# Fitting an antibody to the loops of ClpS

How do you grip an oily ring that sits next to acidic side chains? Burying the ring is rewarding, but stripping water from its charged neighbours is costly. That is the problem at this site on ClpS, the ATP-dependent Clp protease adapter protein from Paracoccaceae.

The target sequence: MSEKVVLLPKTATRSAPARPALHRVLLVNDDFTPRDFVVTVLGAVFRMGPERARGVMLTAHRRGCCVVAVFTREVAETKAGQATAMGTRAGYPLRFTTEPEC

The starting antibody Fv: VH: EVKLQESGPGLVAPSQSLSITCTVSGFSLSSTIFNWVRQPPGKGLEWLGMIYALGNIKYNSALKSRLSISKDNSKSQVFLKMNSLQTDDTARYYCARLKFFDPDTIEFYWGQGTSVTVSS VL: DIELTQSPASLAVSLGQRATISCRASKSNPSRVRTYLFWYQQKPGQPPKLLIYLVSKRASGVPDRFWGSGSGTDFTLNIHPVEEEDAATYYCQHFLDGVFTFGAGTKLEIK

The two are predicted to dock like this:
């Protein structure tokens, strides 16, 4: 009886190409930055309307921070940096940060 | 080089108004927050108010009705006016620059202050 | 408004020992992610000098023997080892809800 050579199926051991993980941009509350300036930054960087921007600020005030938007990591970091830099140029400690969306 | 110099009247009669000027050099008023603080002789520090880089103003709530803070960017000057002075307004008056280089890096630089005595 | 209670009102410390100064706030805002708590040194005839900001960060040029700590409503300034030039009055300052508030001060004397 002749023996058959059986090729083992190639296992799916390759790591899947990771989709870019989504990241949240958060507005961090501070007591120094004026509310009207925060609304301006939210509109300019995140295209946020003034009603939604006021809601974001109220949430950040009550909870310490508020999610503003979700992007890929590189875009989220760029947008957070741009918004933070607008604050620094105006003399405010305005901070936007990022975290994974999960 | 950053410099802040306060100048004021020295002696003021009760019920009159106080005007103090803070003249600055070495930085732009359009990128910093300015504070006014006073210290009565032998006593602690009392915050009076601040003016933001873009012109918004906050006052000590107990003194708000008597205070006015303003600035002139073109003259590099910040102003304090206080009405209805009483003898307990006798103090050294300071201006102080609050600068955020980033949200986590702060400088708070004080002038020498100017003495104001309220006496008849 | 926030009240800040500094203790002790004065203390005397020998050279090389530790000085500890307390600052207690009447309330904290638990929704805050940063605490704007400052420490100043003031010598007679001089303006206040910033030592510490954001509870524990040393200002430029401030020696390592000064450090701050704390959270919530309780904060401390430590000086170790104490040197002769440290004889001064020390103030805490808090910024919360659009208002700066100073503590009453603590006078440090060298024995």
């Amino acid at each position: 009886m002749s023996e058959k050579v059986v090729l083992l199926p190639k296992t799916a051991t390759r790591s899947a190409p990771a989709r870019p993980a989504l990241h949240r941009v958060l507005l961090v509350n501070d007591d120094f930055t004026p509310r009207d300036f925060v609304v301006t930054v939210l509109g300019a960087v995140f295209r946020m309307g003034p009603e939604r921007a006021r809601g974001v600020m109220l949430t950040a005030h009550r909870r310490g921070c508020c999610v503003v938007a979700v992007f890929t990591r590189e875009v989220a970091e760029t947008k957070a940096g741009q918004a933070t830099a607008m604050g620094t140029r105006a003399g405010y400690p305005l901070r936007f940060t990022t975290e994974p969306e999960c | 080089e950053v410099k802040l110099q306060e100048s004021g009247p020295g002696l003021v009669a009760p019920s009159q108004s106080l005007s103090i000027t803070c003249t600055v050099s070495g930085f732009s008023l359009s990128s910093t927050i300015f504070n006014w603080v006073r210290q009565p002789p032998g006593k602690g520090l009392e915050w009076l108010g601040m003016i933001y880089a873009l012109g918004n103003i906050k006052y000590n709530s107990a003194l708000k009705s008597r205070l006015s803070i303003s600035k002139d960017n073109s003259k590099s000057q910040v102003f304090l006016k206080m009405n209805s002075l009483q003898t307990d307004d006798t103090a050294r008056y300071y201006c102080a620059r609050l600068k955020f280089f980033d949200p986590d890096t702060i400088e708070f630089y004080w002038g020498q202050g100017t003495s104001v005595t309220v006496s008849s | 408004d926030i009240e800040l209670t500094q203790s002790p009102a004065s203390l005397a410390v020998s050279l090389g020992q530790r000085a500890t100064i307390s600052c207690r706030a009447s309330k904290s805002n638990p929704s805050r992610v940063r605490t704007y708590l400052f420490w100043y040194q003031q010598k007679p005839g001089q303006p206040p000098k910033l030592l510490i900001y954001l509870v524990s960060k040393r200002a430029s040029g401030v020696p390592d023997r000064f450090w701050g700590s704390g959270s919530g409503t309780d904060f401390t300034l430590n000086i170790h080892p104490v040197e002769e030039e440290d004889a001064a009055t020390y103030y805490c300052q808090h910024f919360l809800d659009g208002v700066f508030t100073f503590g009453a001060g603590t006078k440090l004397e060298i024995k």

H: and L: mark the antibody's heavy and light chains, each numbered sequentially, and target residues have no prefix. All structures and outcomes here are computed predictions of the interface, not measurements.

## L:Y36→L

L:Y36, in CDR-L1, lies against D30 and F32. Can leucine stand in for it?

Predicted affinity decreases sharply. Leucine reaches F32 but loses D30, and the antibody shifts, shedding contacts elsewhere. The broad tyrosine ring probably helps position it.

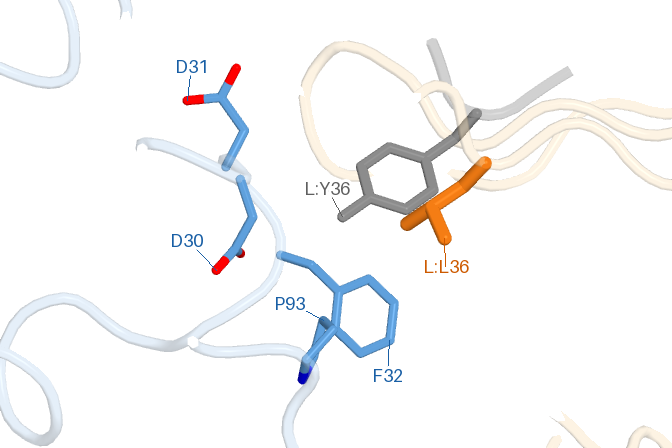
L:Y36→L near D30, D31, F32 and P93, with the old side chain gray, the new one orange and target residues blue. Throughout, dashed lines are the polar contacts of just the one model drawn; the text counts only contacts that most of the models share.

## H:L98→I

In CDR-H3, H:L98 touches F32. What happens with its isomer, isoleucine?

The mutation scores below the start. The F32 contact survives, so the cost may come from branching closer to the backbone.

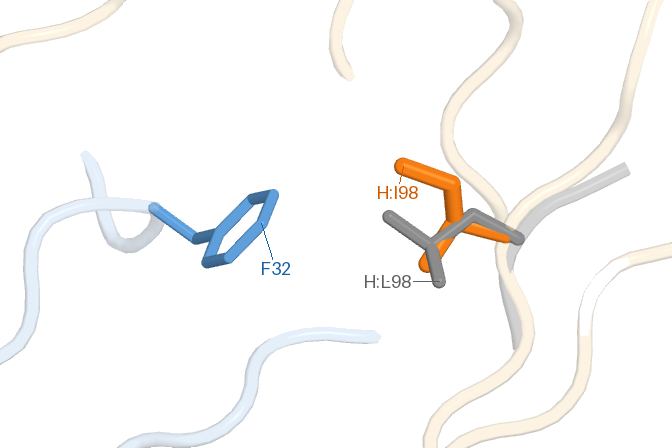
H:L98→I beside F32.

## L:F95→I

L:F95, in CDR-L3, meets D31 and F32. Does isoleucine suit this spot?

It comes out behind in the prediction. Isoleucine keeps only F32, and although other residues gain contacts, H:L54 loses Y92. Its branched shape may fit awkwardly.

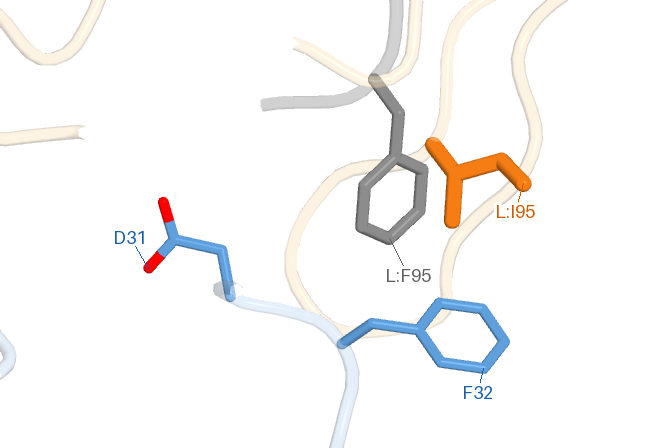
L:F95→I beside D31 and F32.

## L:F95→A

What if that same ring against D31 and F32 shrinks to alanine?

Predicted affinity increases, making this the best design so far. Alanine still touches F32, H:M50 joins it there, L:R32 meets D31, and the L:S31 backbone hydrogen-bonds to N29. A methyl group may let the loops settle in a way that phenylalanine and isoleucine do not.

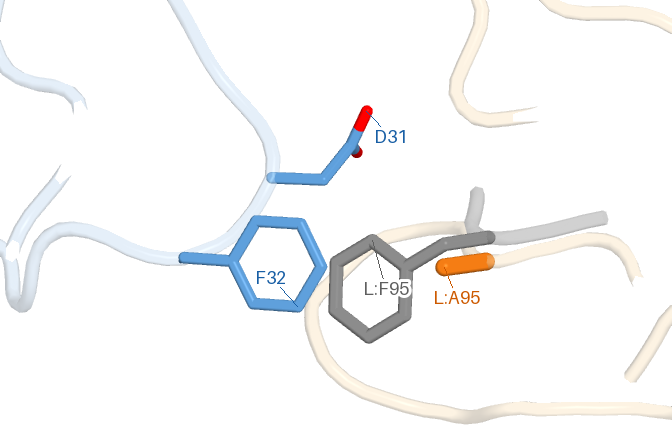
L:F95→A beside D31 and F32.

## H:P103→L and L:R32→T

H:P103 rests against T84, P93, L94 and R95, while L:R32 forms a salt bridge with D31. How do leucine and threonine fare?

The pair scores far below the best design so far. No reliable binding arrangement emerges, so contacts cannot explain the result, and neither mutation can be blamed alone.

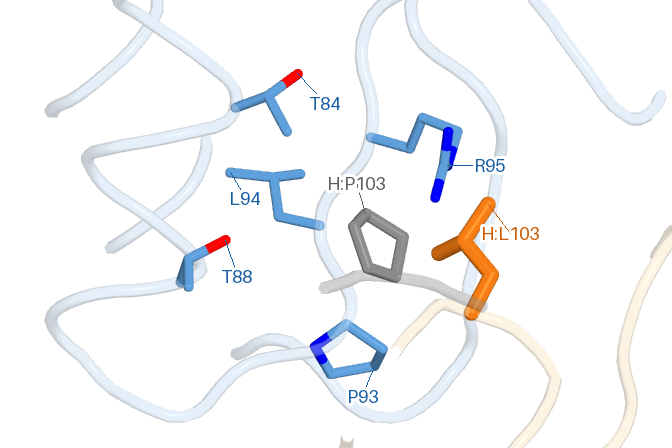
H:P103→L with T84, T88, P93, L94 and R95.

## H:Y52→M and L:Y36→S

H:Y52, in CDR-H2, touches F32, P34 and Y92 and hydrogen-bonds to the F32 backbone. L:Y36 now spans D30 to F32. Can both tyrosines be replaced?

The step is computed to be strongly unfavorable. Methionine retains only P34, while serine hydrogen-bonds to D31 and keeps F32 but loses D30. Removing the L:Y36 ring plausibly hurts again, though the effects are not separated.

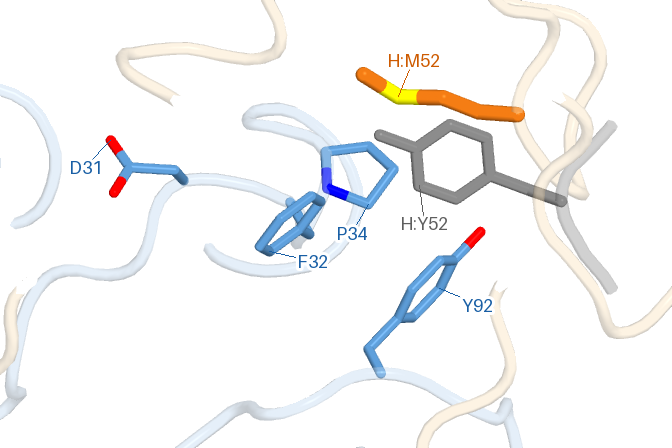
H:Y52→M with D31, F32, P34 and Y92.

## L:R34→N

L:R34 pairs with the charge of D30 and hydrogen-bonds to the backbones of N29 and P93. Will a shorter, neutral side chain serve?

Predicted affinity decreases. Asparagine gives up those interactions and merely grazes R95, while neighbouring hydrogen bonds to N29 disappear. Arginine's reach and charge seem useful in this pose.

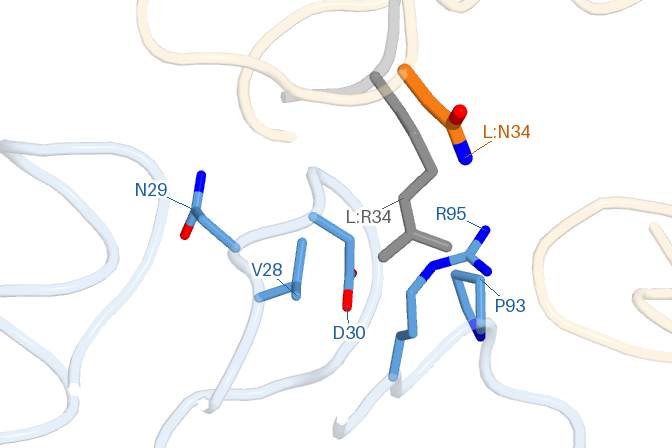
L:R34→N among V28, N29, D30, P93 and R95.

## H:T32→V and H:A53→G

H:T32, in CDR-H1, has no consistent partner, and H:A53 only brushes A90. Do mutations at this fringe matter?

Together they come out ahead in the prediction and are carried forward. Valine grazes G91, glycine still brushes A90, and L:R32 loses its packing against D31. These contacts do not explain the gain, and the credit belongs to the pair.

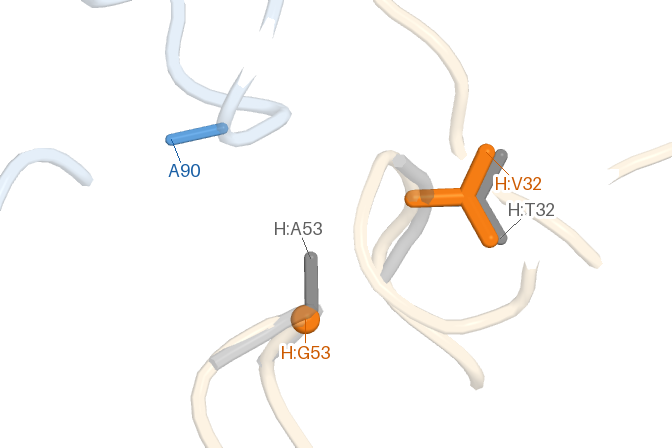
H:A53→G and H:T32→V with A90.

## H:Y52→D

H:Y52 still lies against F32 and Y92, with its hydrogen bond to the F32 backbone. What does a small acid do here?

It scores above the best design so far and is kept. The antibody shifts: aspartate leaves F32, touches A90 and hydrogen-bonds to Y92. H:S31 gains hydrogen bonds to the T88 and R89 backbones, and H:I33 meets G91. A short polar residue apparently allows a fit along this helix that outweighs some lost packing.

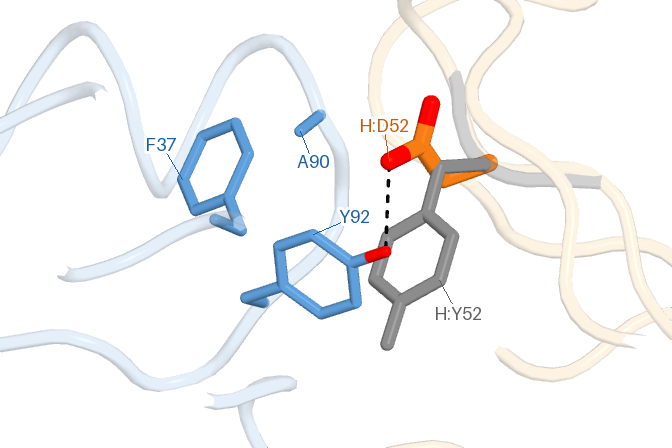
H:Y52→D with F37, A90 and Y92, the old binder laid onto the new pose.

## L:D97→W

L:D97 forms a salt bridge with R35, and its backbone hydrogen-bonds to those of D31 and F32. Is a large ring worth that charge?

Predicted affinity is about the same, so aspartate stays. Tryptophan preserves the backbone bonds and leans on D31 and R35, perhaps offsetting the lost salt bridge.

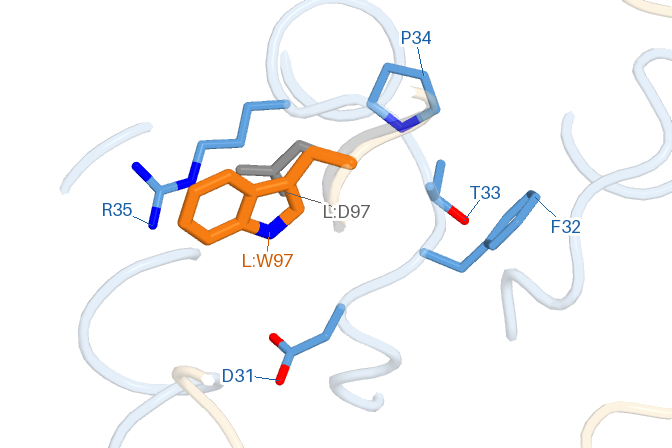
L:D97→W along D31 to R35.

## L:S31→L

L:S31 touches D31 and hydrogen-bonds to it through the backbone. How does leucine compare?

The two score about level, and serine remains. Leucine contacts N29 and D31 without the hydrogen bond, which looks like an even trade.

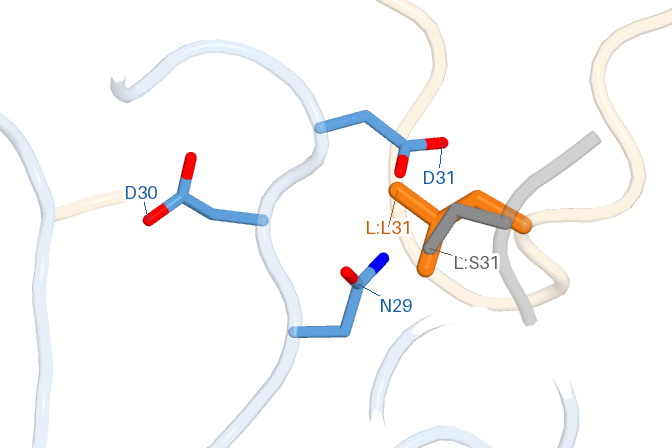
L:S31→L beside N29, D30 and D31.

## H:V32→L

H:V32 only skims A90 and G91. Would a longer side chain change that?

The prediction hardly moves, and valine is retained. Leucine makes the same faint contacts, suggesting that its extra carbon finds little to bury.

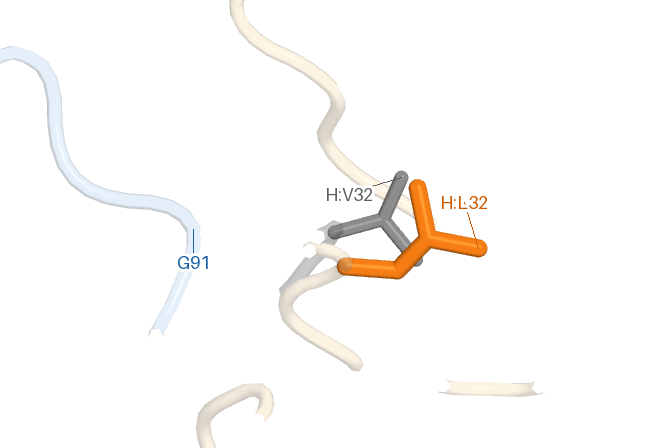
H:V32→L near G91.

## H:S31→Q and H:L98→M

H:S31 hydrogen-bonds to the T88 and R89 backbones, and H:L98 sits against F32. What do longer, flexible replacements bring?

The step is computed to be neutral and is set aside. Glutamine keeps the R89 backbone bond but swaps the T88 bond for packing. Methionine still meets F32 and, unlike isoleucine, has no branch near the backbone, which may make it easier to accommodate.

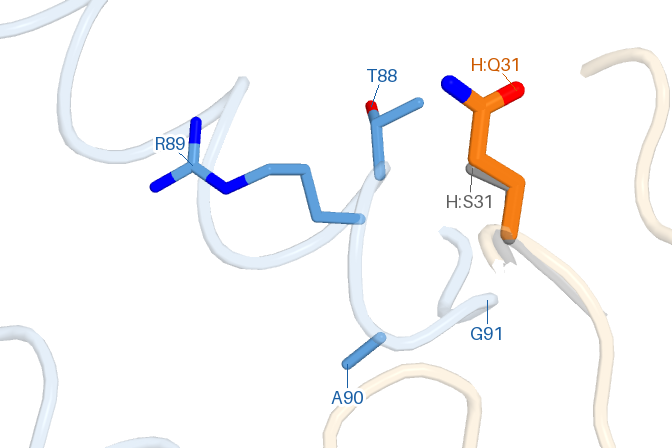
H:S31→Q along T88 to G91.

## H:P103→H

H:P103 now contacts P93 and R95. Does histidine make a difference?

Predicted affinity holds steady, so proline stays. Histidine keeps both contacts and hydrogen-bonds to the P93 backbone, a gain possibly cancelled by losing proline's rigidity.

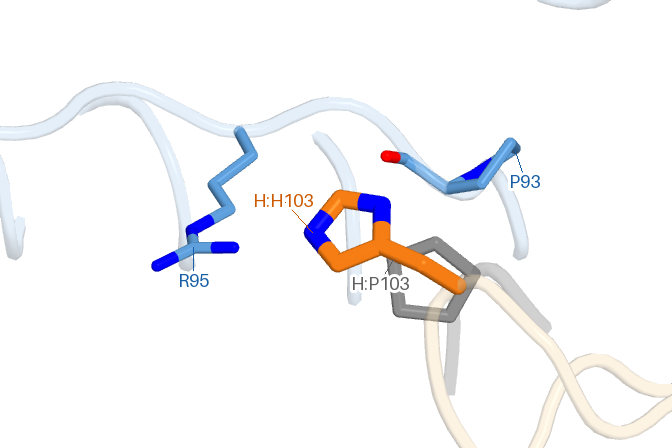
H:P103→H beside P93 and R95.

## H:K58→W

H:K58 lies along P34 and forms a salt bridge with D36. How does tryptophan do here?

It comes out about even in the prediction and is not adopted. The ring touches P34 and F37, so added nonpolar contact may balance the missing charge pair.

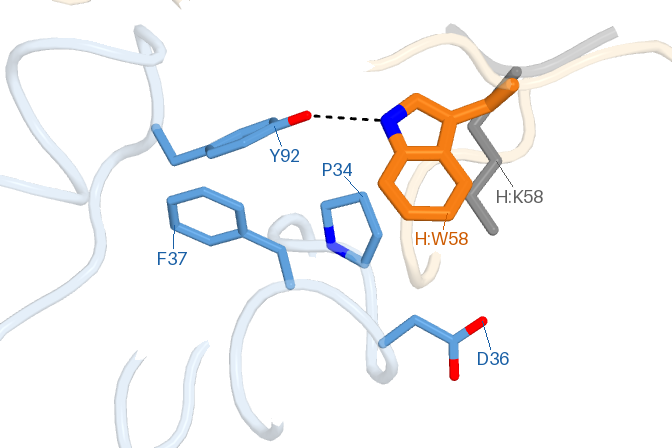
H:K58→W with P34, D36, F37 and Y92.

## H:F100→Q and L:L96→G

H:F100 touches F32 and P93, while L:L96 rests on D31. What follows from replacing both hydrophobic side chains?

Predicted affinity changes little, and the pair is left out. Glutamine keeps P93, glycine grazes D31 and F32, and H:P103 loses its packing. A new hydrogen bond from L:D97 to the R35 backbone may partly compensate.

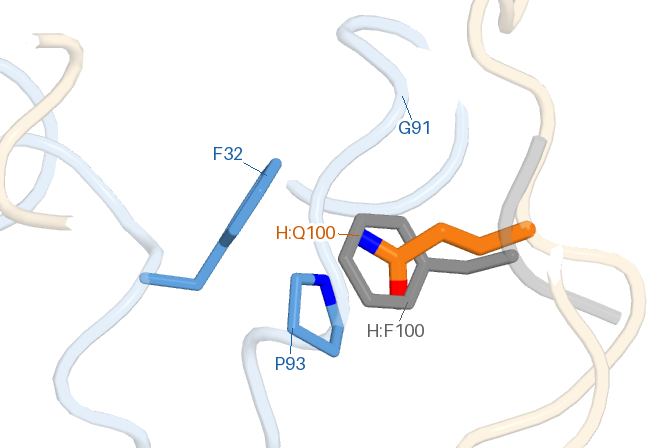
H:F100→Q with F32, G91 and P93.

## L:V33→N

L:V33 has no stable target contact in this pose. Can asparagine contribute anything?

The result is a computed tie, leaving valine in place. Asparagine hydrogen-bonds to the N29 backbone, but L:S31 loses its bond to D31, so the changes may cancel.

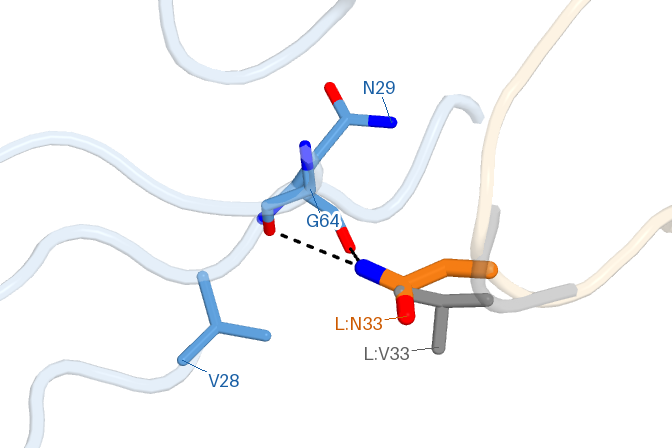
L:V33→N near V28, N29 and G64.

## L:G98→Y

L:G98 makes a backbone-to-backbone hydrogen bond with F32. What happens when it gains an aromatic side chain?

Predicted affinity decreases steeply, so glycine stays. Tyrosine contacts D31, F32 and T33, but its backbone bond moves to D31 and the antibody shifts. H:S31 loses T88 and R89, and H:I33 loses G91. Making room for the ring probably pulls the heavy chain from its hold on the helix.

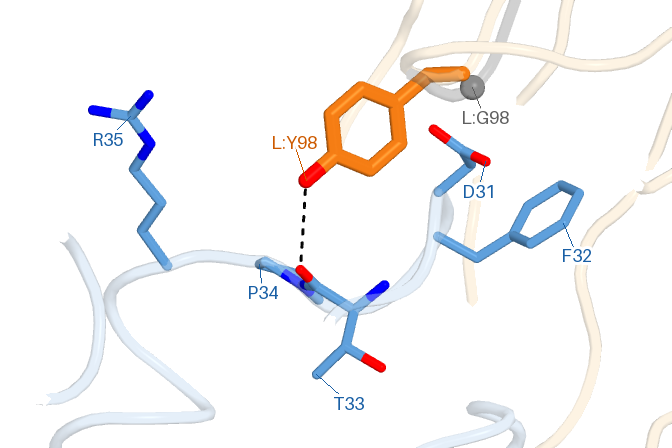
L:G98→Y along D31 to R35, the old binder laid onto the new pose.

## L:F95→A, H:T32→V, H:A53→G and H:Y52→D together

The best design overall carries these four mutations. It scores far above the start, and its interface is predicted with confidence.

Its sequence: VH: EVKLQESGPGLVAPSQSLSITCTVSGFSLSSVIFNWVRQPPGKGLEWLGMIDGLGNIKYNSALKSRLSISKDNSKSQVFLKMNSLQTDDTARYYCARLKFFDPDTIEFYWGQGTSVTVSS VL: DIELTQSPASLAVSLGQRATISCRASKSNPSRVRTYLFWYQQKPGQPPKLLIYLVSKRASGVPDRFWGSGSGTDFTLNIHPVEEEDAATYYCQHALDGVFTFGAGTKLEIK

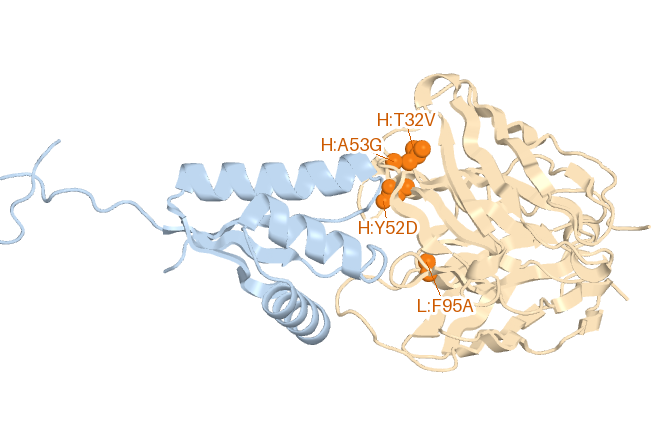
The final complex, with ClpS pale blue, the antibody pale orange and side chains that differ from the start as orange spheres.

## What ClpS wants from a binder

The predictions favor a largely nonpolar enclosure for F32, built from H:I33, H:L98, H:F100, L:Y36, L:A95 and L:F100. Shape matters within it: keep tyrosine at L:36, use a small residue at L:95, and avoid isoleucine there and at H:98.

They also favor backbone hydrogen bonds on either side. L:D97 and L:G98 pair with the D31–F32 stretch, where glycine at L:98 is much preferred to bulky tyrosine. H:S31 and H:G53 hold T88 to A90, alongside a short, polar H:D52 that bonds to Y92.

At the rim, the salt bridges to R35 and D36 can each be traded for aromatic packing with little predicted change, although shortening L:R34 to asparagine is unfavorable in the earlier pose. Above all, the predictions favor local contacts that leave the rest of the grip intact, with both the F32 loop and the neighbouring helix engaged.